The target is a helix-turn-helix domain-containing protein from Bacillales, and the sequence used here may be a single domain of it. The binding site combines a largely hydrophobic helical surface with neighbouring loops and strands.

Target sequence: MIQEEQEDITAKNLIRQVMAMDLNYMIGVNDASLICGLSPGYIKNLCAEGKIPAKKIGKTWIIDKRYIEKKG

Starting design, a 91-residue minibinder: SLIKAIAYPKGGKSEDKTRKIFKKNKGKGLDSLFLDFFDLMRKLFKEIVKELRKRDSSVSEEGASKKAQEIMKSERFVEYFENIADEVLSQ

Predicted complex (target, then binder):
């Protein structure tokens, strides 16, 4: 009961977090890699170092693509 | 009703996929659930934008995107997915 109720509340918080995001601009590391041409691992390091604006949710970096410089 | 009309006719697959995502990740870490749900909602957002522009071709992509954001952030839309999670996780 307590474990299931806590997981359910957490799942609801997760849904609200995702829906509150600006889904037009919020992308993951792999999509950011496709835009800027840098490797996903390098982008994760930049996020962790604070060199690009990103938010960590769990172990995942969520990046605002408006701050990603496109190749070319 | 507008939320259901836009999401349900094309979002029936999104509902089924949402059920599968929550069932697949039941009792596991939230990171995998977040990634799966985030990816699904980004795809749904794009589909809503496409549908809004299909129904009114005079709407710009920016205008459709703002409307889609408004729809997905609405309490009714959020509660729709919360109810799906409740159903799956209560089993």
């Amino acid at each position: 009961m307590i474990q299931e109720e806590q997981e359910d509340i957490t799942a609801k918080n997760l849904i609200r977090q995702v829906m509150a995001m600006d889904l037009n601009y919020m992308i993951g590391v792999n999509d950011a890699s496709l835009i800027c041409g840098l490797s996903p691992g390098y982008i994760k390091n930049l996020c962790a170092e604070g060199k690009i604006p990103a938010k960590k949710i769990g172990k995942t970096w969520i990046i605002d693509k408006r701050y990603i410089e496109k190749k070319g | 009703s507008l939320i259901k009309a836009i999401a349900y006719p094309k979002g029936g697959k999104s509902e089924d996929k949402t059920r599968k995502i929550f069932k697949k990740n039941k009792g596991k870490g939230l990171d995998s659930l977040f990634l799966d749900f985030f990816d699904l909602m980004r795809k749904l957002f794009k589909e809503i934008v496409k549908e809004l522009r299909k129904r009114d071709s005079s709407v710009s992509e920016e205008g459709a995107s703002k409307k889609a954001q408004e729809i997905m952030k609405s309490e009714r839309f959020v509660e729709y997915f919360e109810n799906i999670a409740d159903e799956v996780l209560s089993q």

All structures and binding outcomes are computed predictions, and none has been checked by experiment. Each variant introduces substitutions into the incumbent, the best binder so far, and is compared with it.

The first variant combines K28R and E82I. Binder Lys28 grazes target Glu7 from a loop, while Glu82 in helix 5 rests on target Lys12 and Ile15 and forms a salt bridge with Arg16. With this variant, the binder is predicted to hold the target as before, and the starting design remains the incumbent. Arg28 finds no steady partner. Ile82 lies against the same target residues as the glutamate, so nonpolar contact may offset the lost salt bridge.

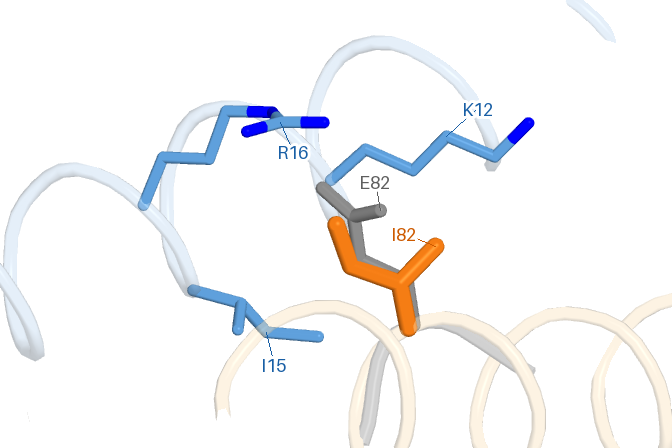
E82I beside target Lys12, Ile15 and Arg16, with the old side chain gray, the new one orange and target residues blue. In every panel, a dashed line is a polar contact in that particular model; the description keeps to bonds found in a majority of the models.

D31L and F38V both alter helix 3. Binder Asp31 touches target Gly58 and Lys59, hydrogen-bonding to the latter's backbone, and Phe38 sits among target Met21, Leu23, Met26, Ile27 and Ile62. Following these substitutions, predicted binding is greatly reduced. No reliable complex emerges, so the cause is uncertain, but valine probably underfills the hydrophobic pocket and leucine cannot make aspartate's side-chain hydrogen bonds.

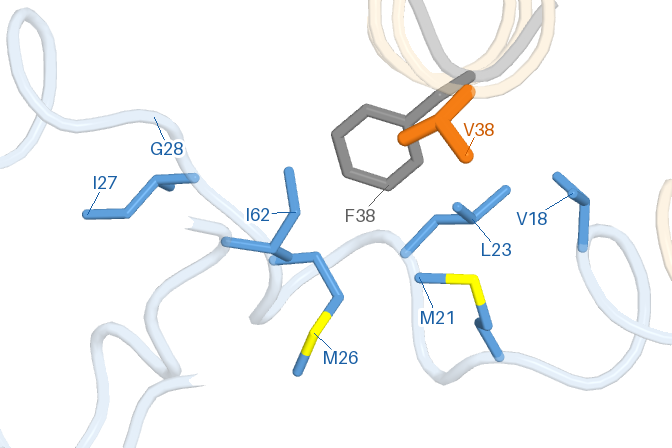
F38V with target Met21, Leu23, Met26, Ile27 and Ile62.

K26R changes a loop lysine that brushes target Glu7, and L33M a helix 3 leucine that meets target Leu14. Predicted binding is flat against the incumbent, which stays. Arg26 makes no lasting contact, and Met33 still meets target Leu14, apparently an adequate hydrophobic replacement.

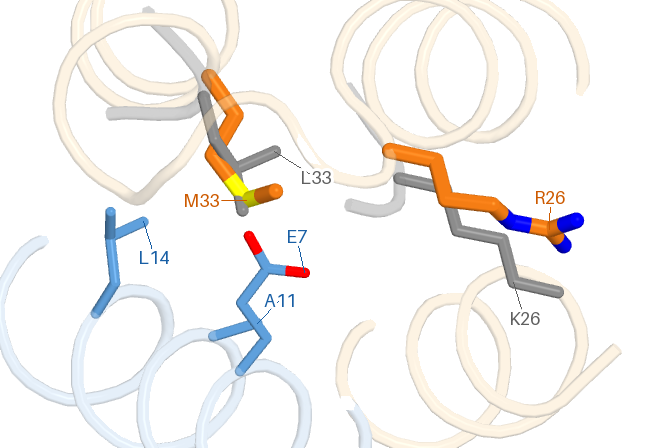
L33M and K26R near target Glu7, Ala11 and Leu14.

L33S and F38Q replace the binder's leucine on target Leu14 and its phenylalanine in the pocket around target Met26. With this pair, the binder is expected to bind more loosely. Ser33 scarcely reaches target Leu14, while Gln38 touches target Val18 and hydrogen-bonds to the Met26 backbone. That bond seems insufficient to repay the hydrophobic contact lost at both positions.

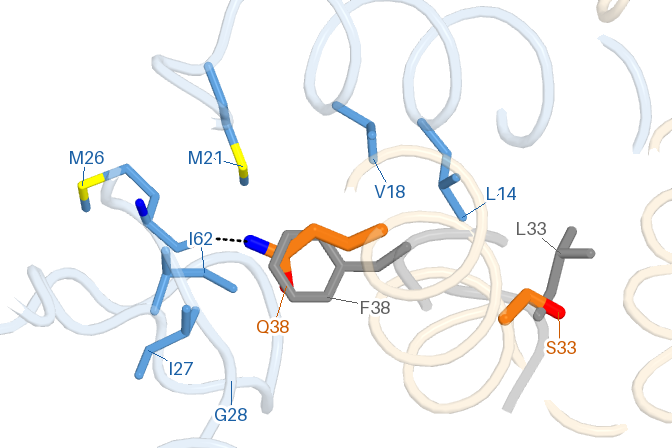
F38Q and L33S with target Leu14, Val18 and Met26.

F81I and L89M lie in helix 5, where Phe81 covers target Ile15 and Met19, and Leu89 skims target Glu7, Asp8 and Ala11. Following these substitutions, modelled binding is essentially unaltered, and neither is kept. Ile81 retains only target Ile15 and Met89 remains peripheral, suggesting that position 81 does not need a ring.

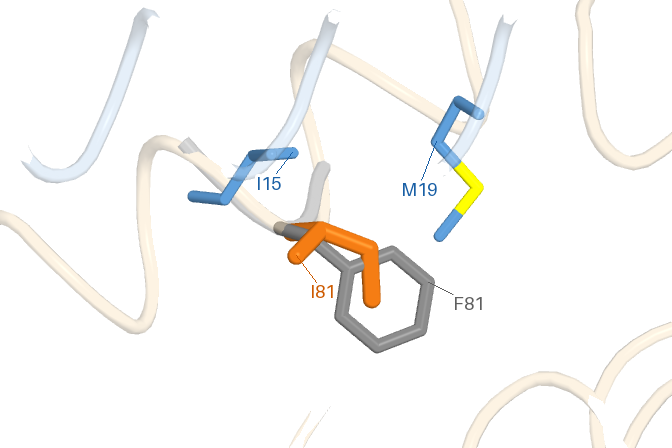
F81I beside target Ile15 and Met19.

The next variant pairs F38I, at the pocket lined by target Met21, Leu23 and Met26, with L89M at the interface margin. Predicted binding is far down on the incumbent. Ile38 reaches only target Val18 and Ile62, and binder Arg42 loses its salt bridge to the target's Asp31. Since L89M was tolerated earlier, F38I is the likelier cause, and hydrophobicity alone appears insufficient in this pocket.

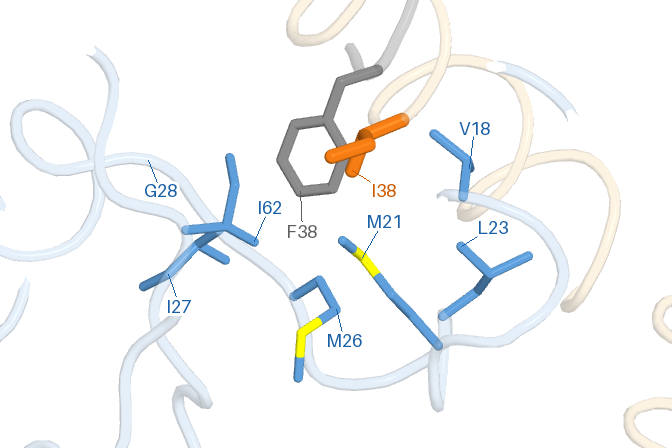
F38I with target Val18, Met21, Leu23, Met26 and Ile62.

F81L replaces the ring over target Ile15 and Met19, and D86E lengthens an aspartate that pairs with target Lys12 near the like-charged Asp8. With this variant, the binder is predicted to bind more tightly, and it becomes the incumbent. Both new residues keep their predecessors' partners, and binder Lys73 gains a hydrogen bond to the backbone of target Ala20. A subtly better fit is plausible, but the contacts single out neither substitution.

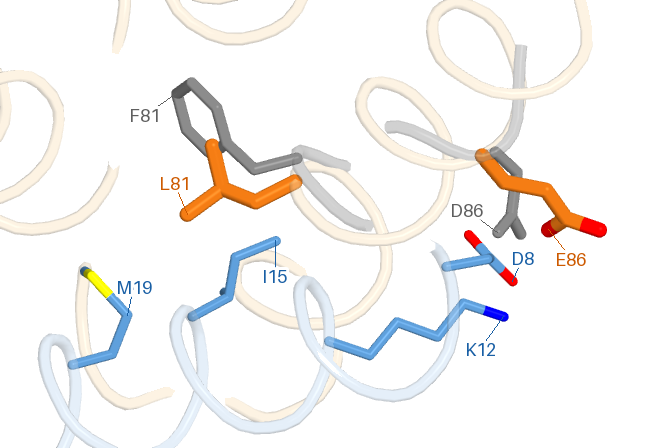
D86E and F81L with target Asp8, Lys12, Ile15 and Met19.

F38E changes the pocket phenylalanine, and V78F a helix 5 valine lying against target Arg16 and Met19. Following these substitutions, computed binding falls sharply. The binder has no dependable placement on the target. Burying a carboxylate among nonpolar side chains is probably costly, and the larger Phe78 may add crowding.

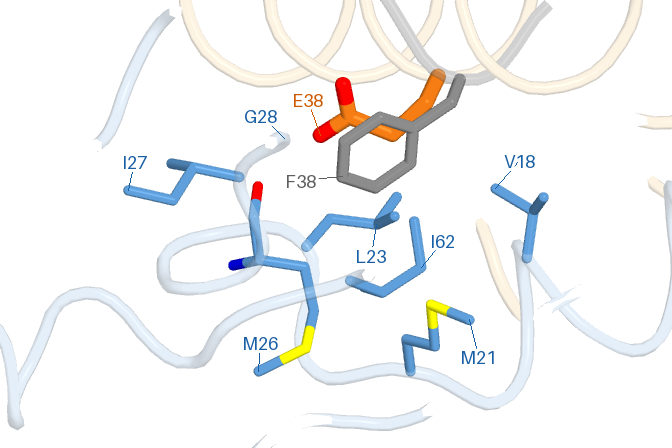
F38E with target Met21, Leu23, Met26 and Ile62.

F34L and F38R remove neighbouring rings from helix 3. Binder Phe34 spans target Leu14, Val18, Met21, Ile57, Thr60 and Ile62, next to the pocket that holds Phe38. Predicted binding is far below the incumbent's. Leu34 loses target Val18 and Met21, while Arg38 touches target Met26 and pairs with the target's Asp31. The new salt bridge seems a poor exchange for a filled pocket.

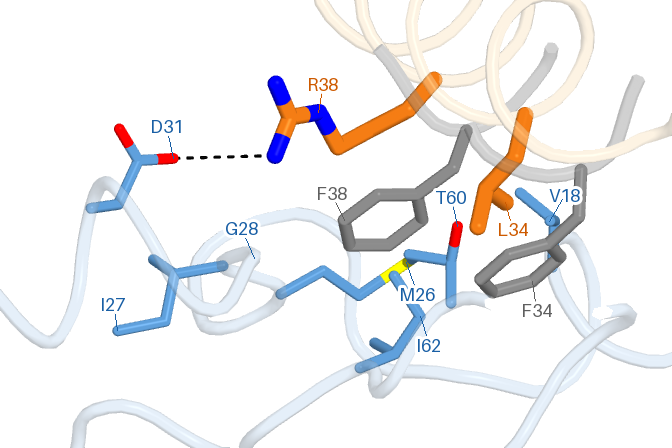
F34L and F38R with target Val18, Met26, Asp31, Thr60 and Ile62.

L33R and F38S alter the binder's contacts with target Leu14 and the Met26 pocket, respectively. With this variant, the binder is expected to bind much more loosely. No credible arrangement is found. Serine would presumably leave the pocket empty, and arginine would bring charge to a nonpolar contact.

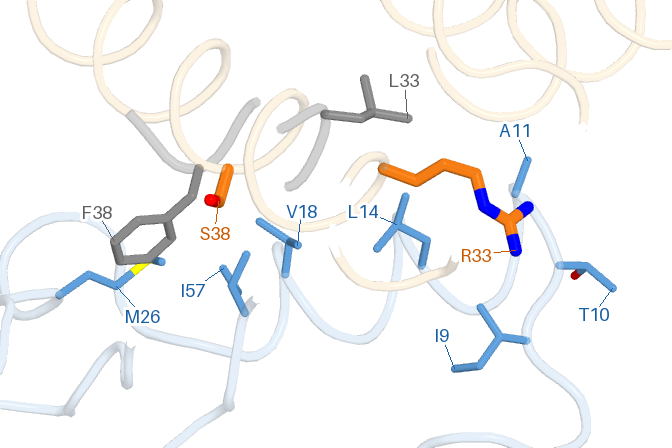
F38S and L33R near target Leu14, Val18, Met26 and Ile57.

F45H replaces a helix 3 ring resting on target Leu23 and Asn24, and K73A a helix 4 lysine bonded to the backbone of target Ala20. Following these substitutions, predicted binding is about the same, and the incumbent stands. His45 keeps both partners. Ala73 only grazes target Met19, but binder Gln69 gains hydrogen bonds to the nearby target backbone, which may compensate.

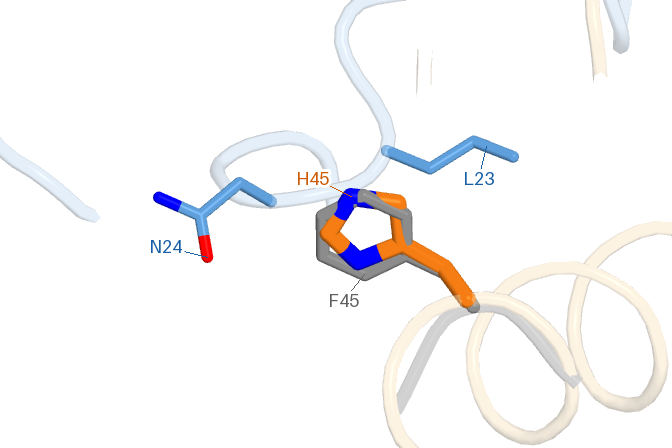
F45H beside target Leu23 and Asn24.

R42Y and F45M follow. Binder Arg42 hydrogen-bonds to the backbone of target Met26, touches Ile27 and pairs with the target's Asp31, while Phe45 covers target Leu23 and Asn24. Modelled binding is down against the incumbent. Met45 preserves its contacts, whereas Tyr42 merely leans on target Leu23. Losing the polar interactions at position 42 is the likelier explanation, although neither substitution is tested alone.

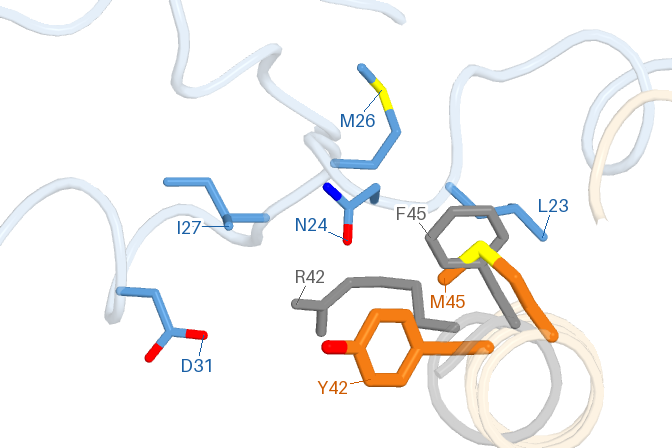
R42Y and F45M with target Leu23, Asn24, Met26, Ile27 and Asp31.

F38R returns with E82D, which shortens the glutamate that touches target Lys12 and Ile15 and pairs with Arg16. With the pocket ring and this glutamate replaced, the binder is predicted to bind far more loosely. No trustworthy complex forms. The result matches the earlier Arg38 variant and so says little about Asp82.

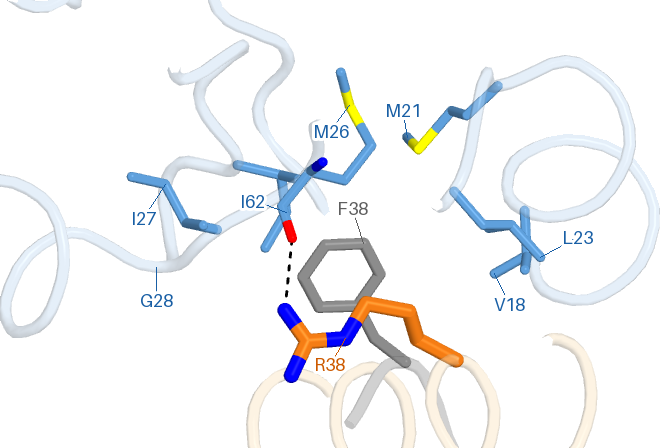
F38R with target Met21, Leu23, Met26 and Ile62.

F45Y adds a hydroxyl to the ring on target Leu23 and Asn24, and E75D shortens a helix 5 glutamate paired with target Arg16. Following these substitutions, computed binding is essentially unchanged, and neither is carried forward. Tyr45 adds a hydrogen bond to target Asn24, while Asp75 loses steady contact. The effects may cancel, or both may be small.

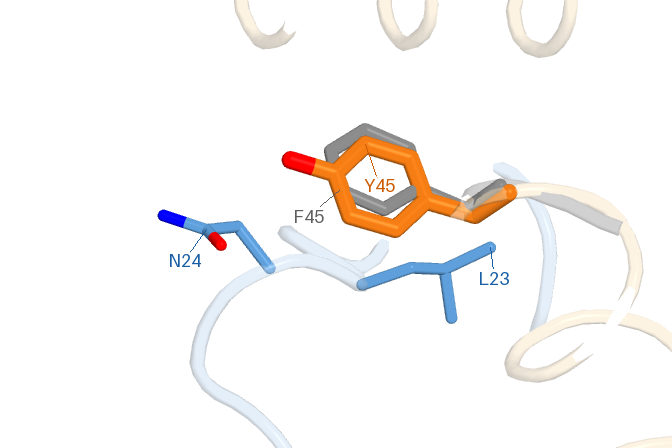
F45Y beside target Leu23 and Asn24.

R42K changes the arginine that engages the target's Met26, Ile27 and Asp31, and S65N a helix 4 serine that brushes target Asn24. Predicted binding is far up on the incumbent, which this variant replaces. Lys42 keeps the backbone hydrogen bond to target Met26 and touches Leu23 but forgoes the salt bridge, while Asn65 remains marginal. Binder Asp31 shifts its hydrogen bond from the backbone of target Lys59 to that of Gly58 and meets Ile57. Helix 3 may be seated better, but the gain cannot be assigned to either substitution.

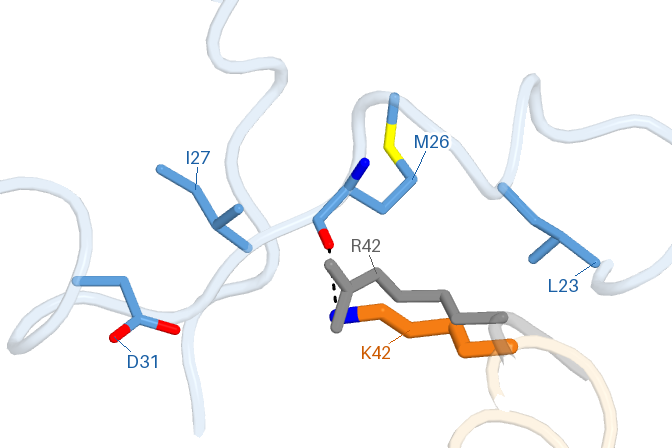
R42K with target Leu23, Met26, Ile27 and Asp31.

L35I alters a helix 3 leucine on target Ile57 and Thr60, and E82Y the glutamate paired with target Arg16. With this variant, the binder is expected to bind more loosely. Ile35 hardly reaches target Thr60, and Tyr82 keeps target Lys12 and Ile15 but loses Arg16. Binder Asp31 also slips back to target Lys59, so several small losses may add up.

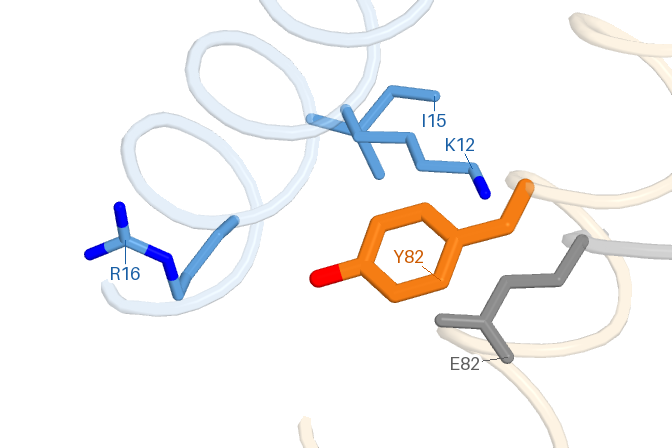
E82Y beside target Lys12, Ile15 and Arg16.

L35F and F38L exchange the leucine on target Ile57 and Thr60 with the pocket phenylalanine, which now also touches target Val18. Following the exchange, predicted binding is greatly reduced. Phe35 retains only target Thr60, and Leu38 only target Ile62. Leucine, like isoleucine, seems unable to reproduce the ring's broad contact with the pocket.

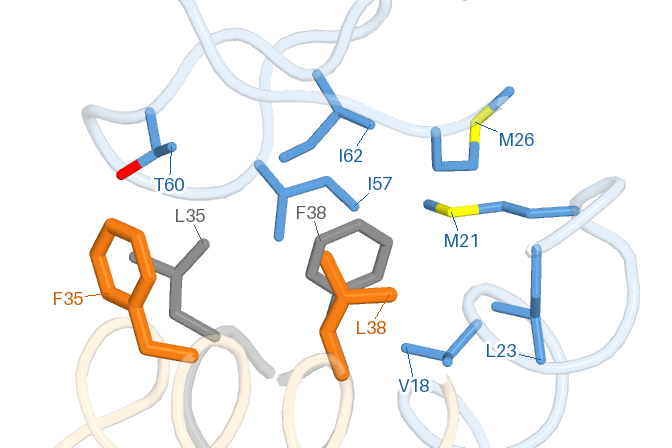
F38L and L35F with target Met21, Met26, Ile57, Thr60 and Ile62.

F34V shrinks a ring now touching target Leu14, Gln17, Val18, Met21, Lys55 and Ile57, and M72S a helix 4 methionine on target Met19. Modelled binding is level with the incumbent, which is retained. Val34 meets target Leu14, Ile57 and Thr60, while Ser72 makes only glancing contact. Binder Leu30 newly touches target Leu14 and Ile57, perhaps making up for the missing ring.

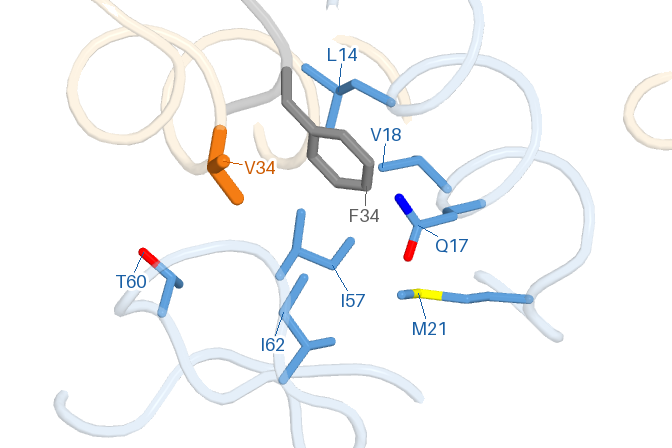
F34V with target Leu14, Val18, Met21, Ile57 and Thr60.

N65A trims the asparagine that grazes target Asn24, and E82L replaces the glutamate on target Lys12, Ile15 and Arg16. With this variant, the binder is predicted to bind much more loosely. Ala65 remains marginal, Leu82 loses target Arg16, and binder Asp31 returns to target Lys59. Because E82I was tolerated earlier, the missing salt bridge is an incomplete explanation, and the contacts do not account for so large a drop.

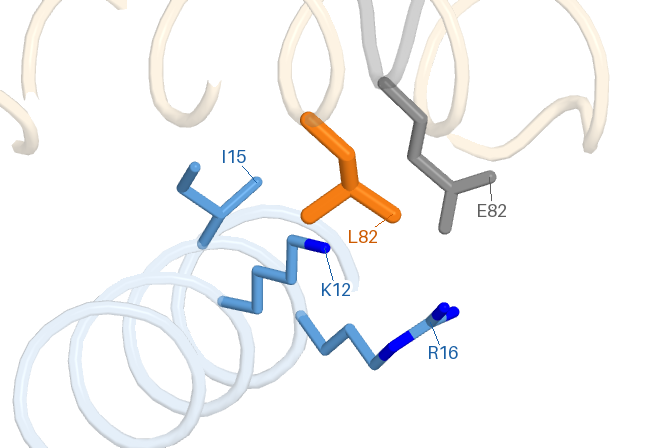
E82L beside target Lys12, Ile15 and Arg16.

The best design overall carries F81L, D86E, R42K and S65N. Its interface is modelled with confidence, and its predicted binding is far better than that of the starting design.

Final design: SLIKAIAYPKGGKSEDKTRKIFKKNKGKGLDSLFLDFFDLMKKLFKEIVKELRKRDSSVSEEGANKKAQEIMKSERFVEYLENIAEEVLSQ

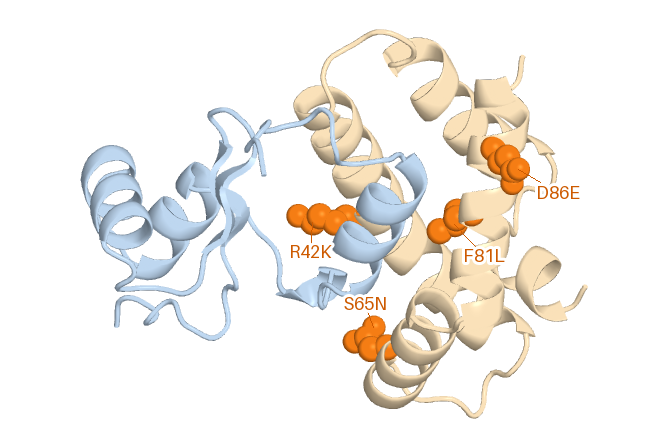
The final complex, with the target pale blue, the binder pale orange and side chains that differ from the start as orange spheres.

The predictions favor, above all, phenylalanine at binder position 38, filling the pocket formed by target Val18, Met21, Leu23, Met26 and Ile62. Every variant that replaces it with an aliphatic, polar or charged residue fares worse, although each also carries a second substitution. Around it, binder Leu33, Phe34, Phe37, Met41 and Leu81 cover the nonpolar face of the target helix from Leu14 to Met19, and Leu35 meets target Ile57 and Thr60. Positions 33, 34 and 81 tolerate some other hydrophobic side chains, and position 45 accepts phenylalanine, histidine or tyrosine.

At the rim, the predictions favor Lys42 together with Asn65, with the lysine and binder Asp31 hydrogen-bonded to the target backbone. They also favor glutamates at binder positions 82 and 86, facing target Arg16 and Lys12, although individual salt bridges can be dispensable. The changes to avoid are those that empty the central pocket or put charge in it, and probably those that sacrifice the backbone hydrogen bond beside it.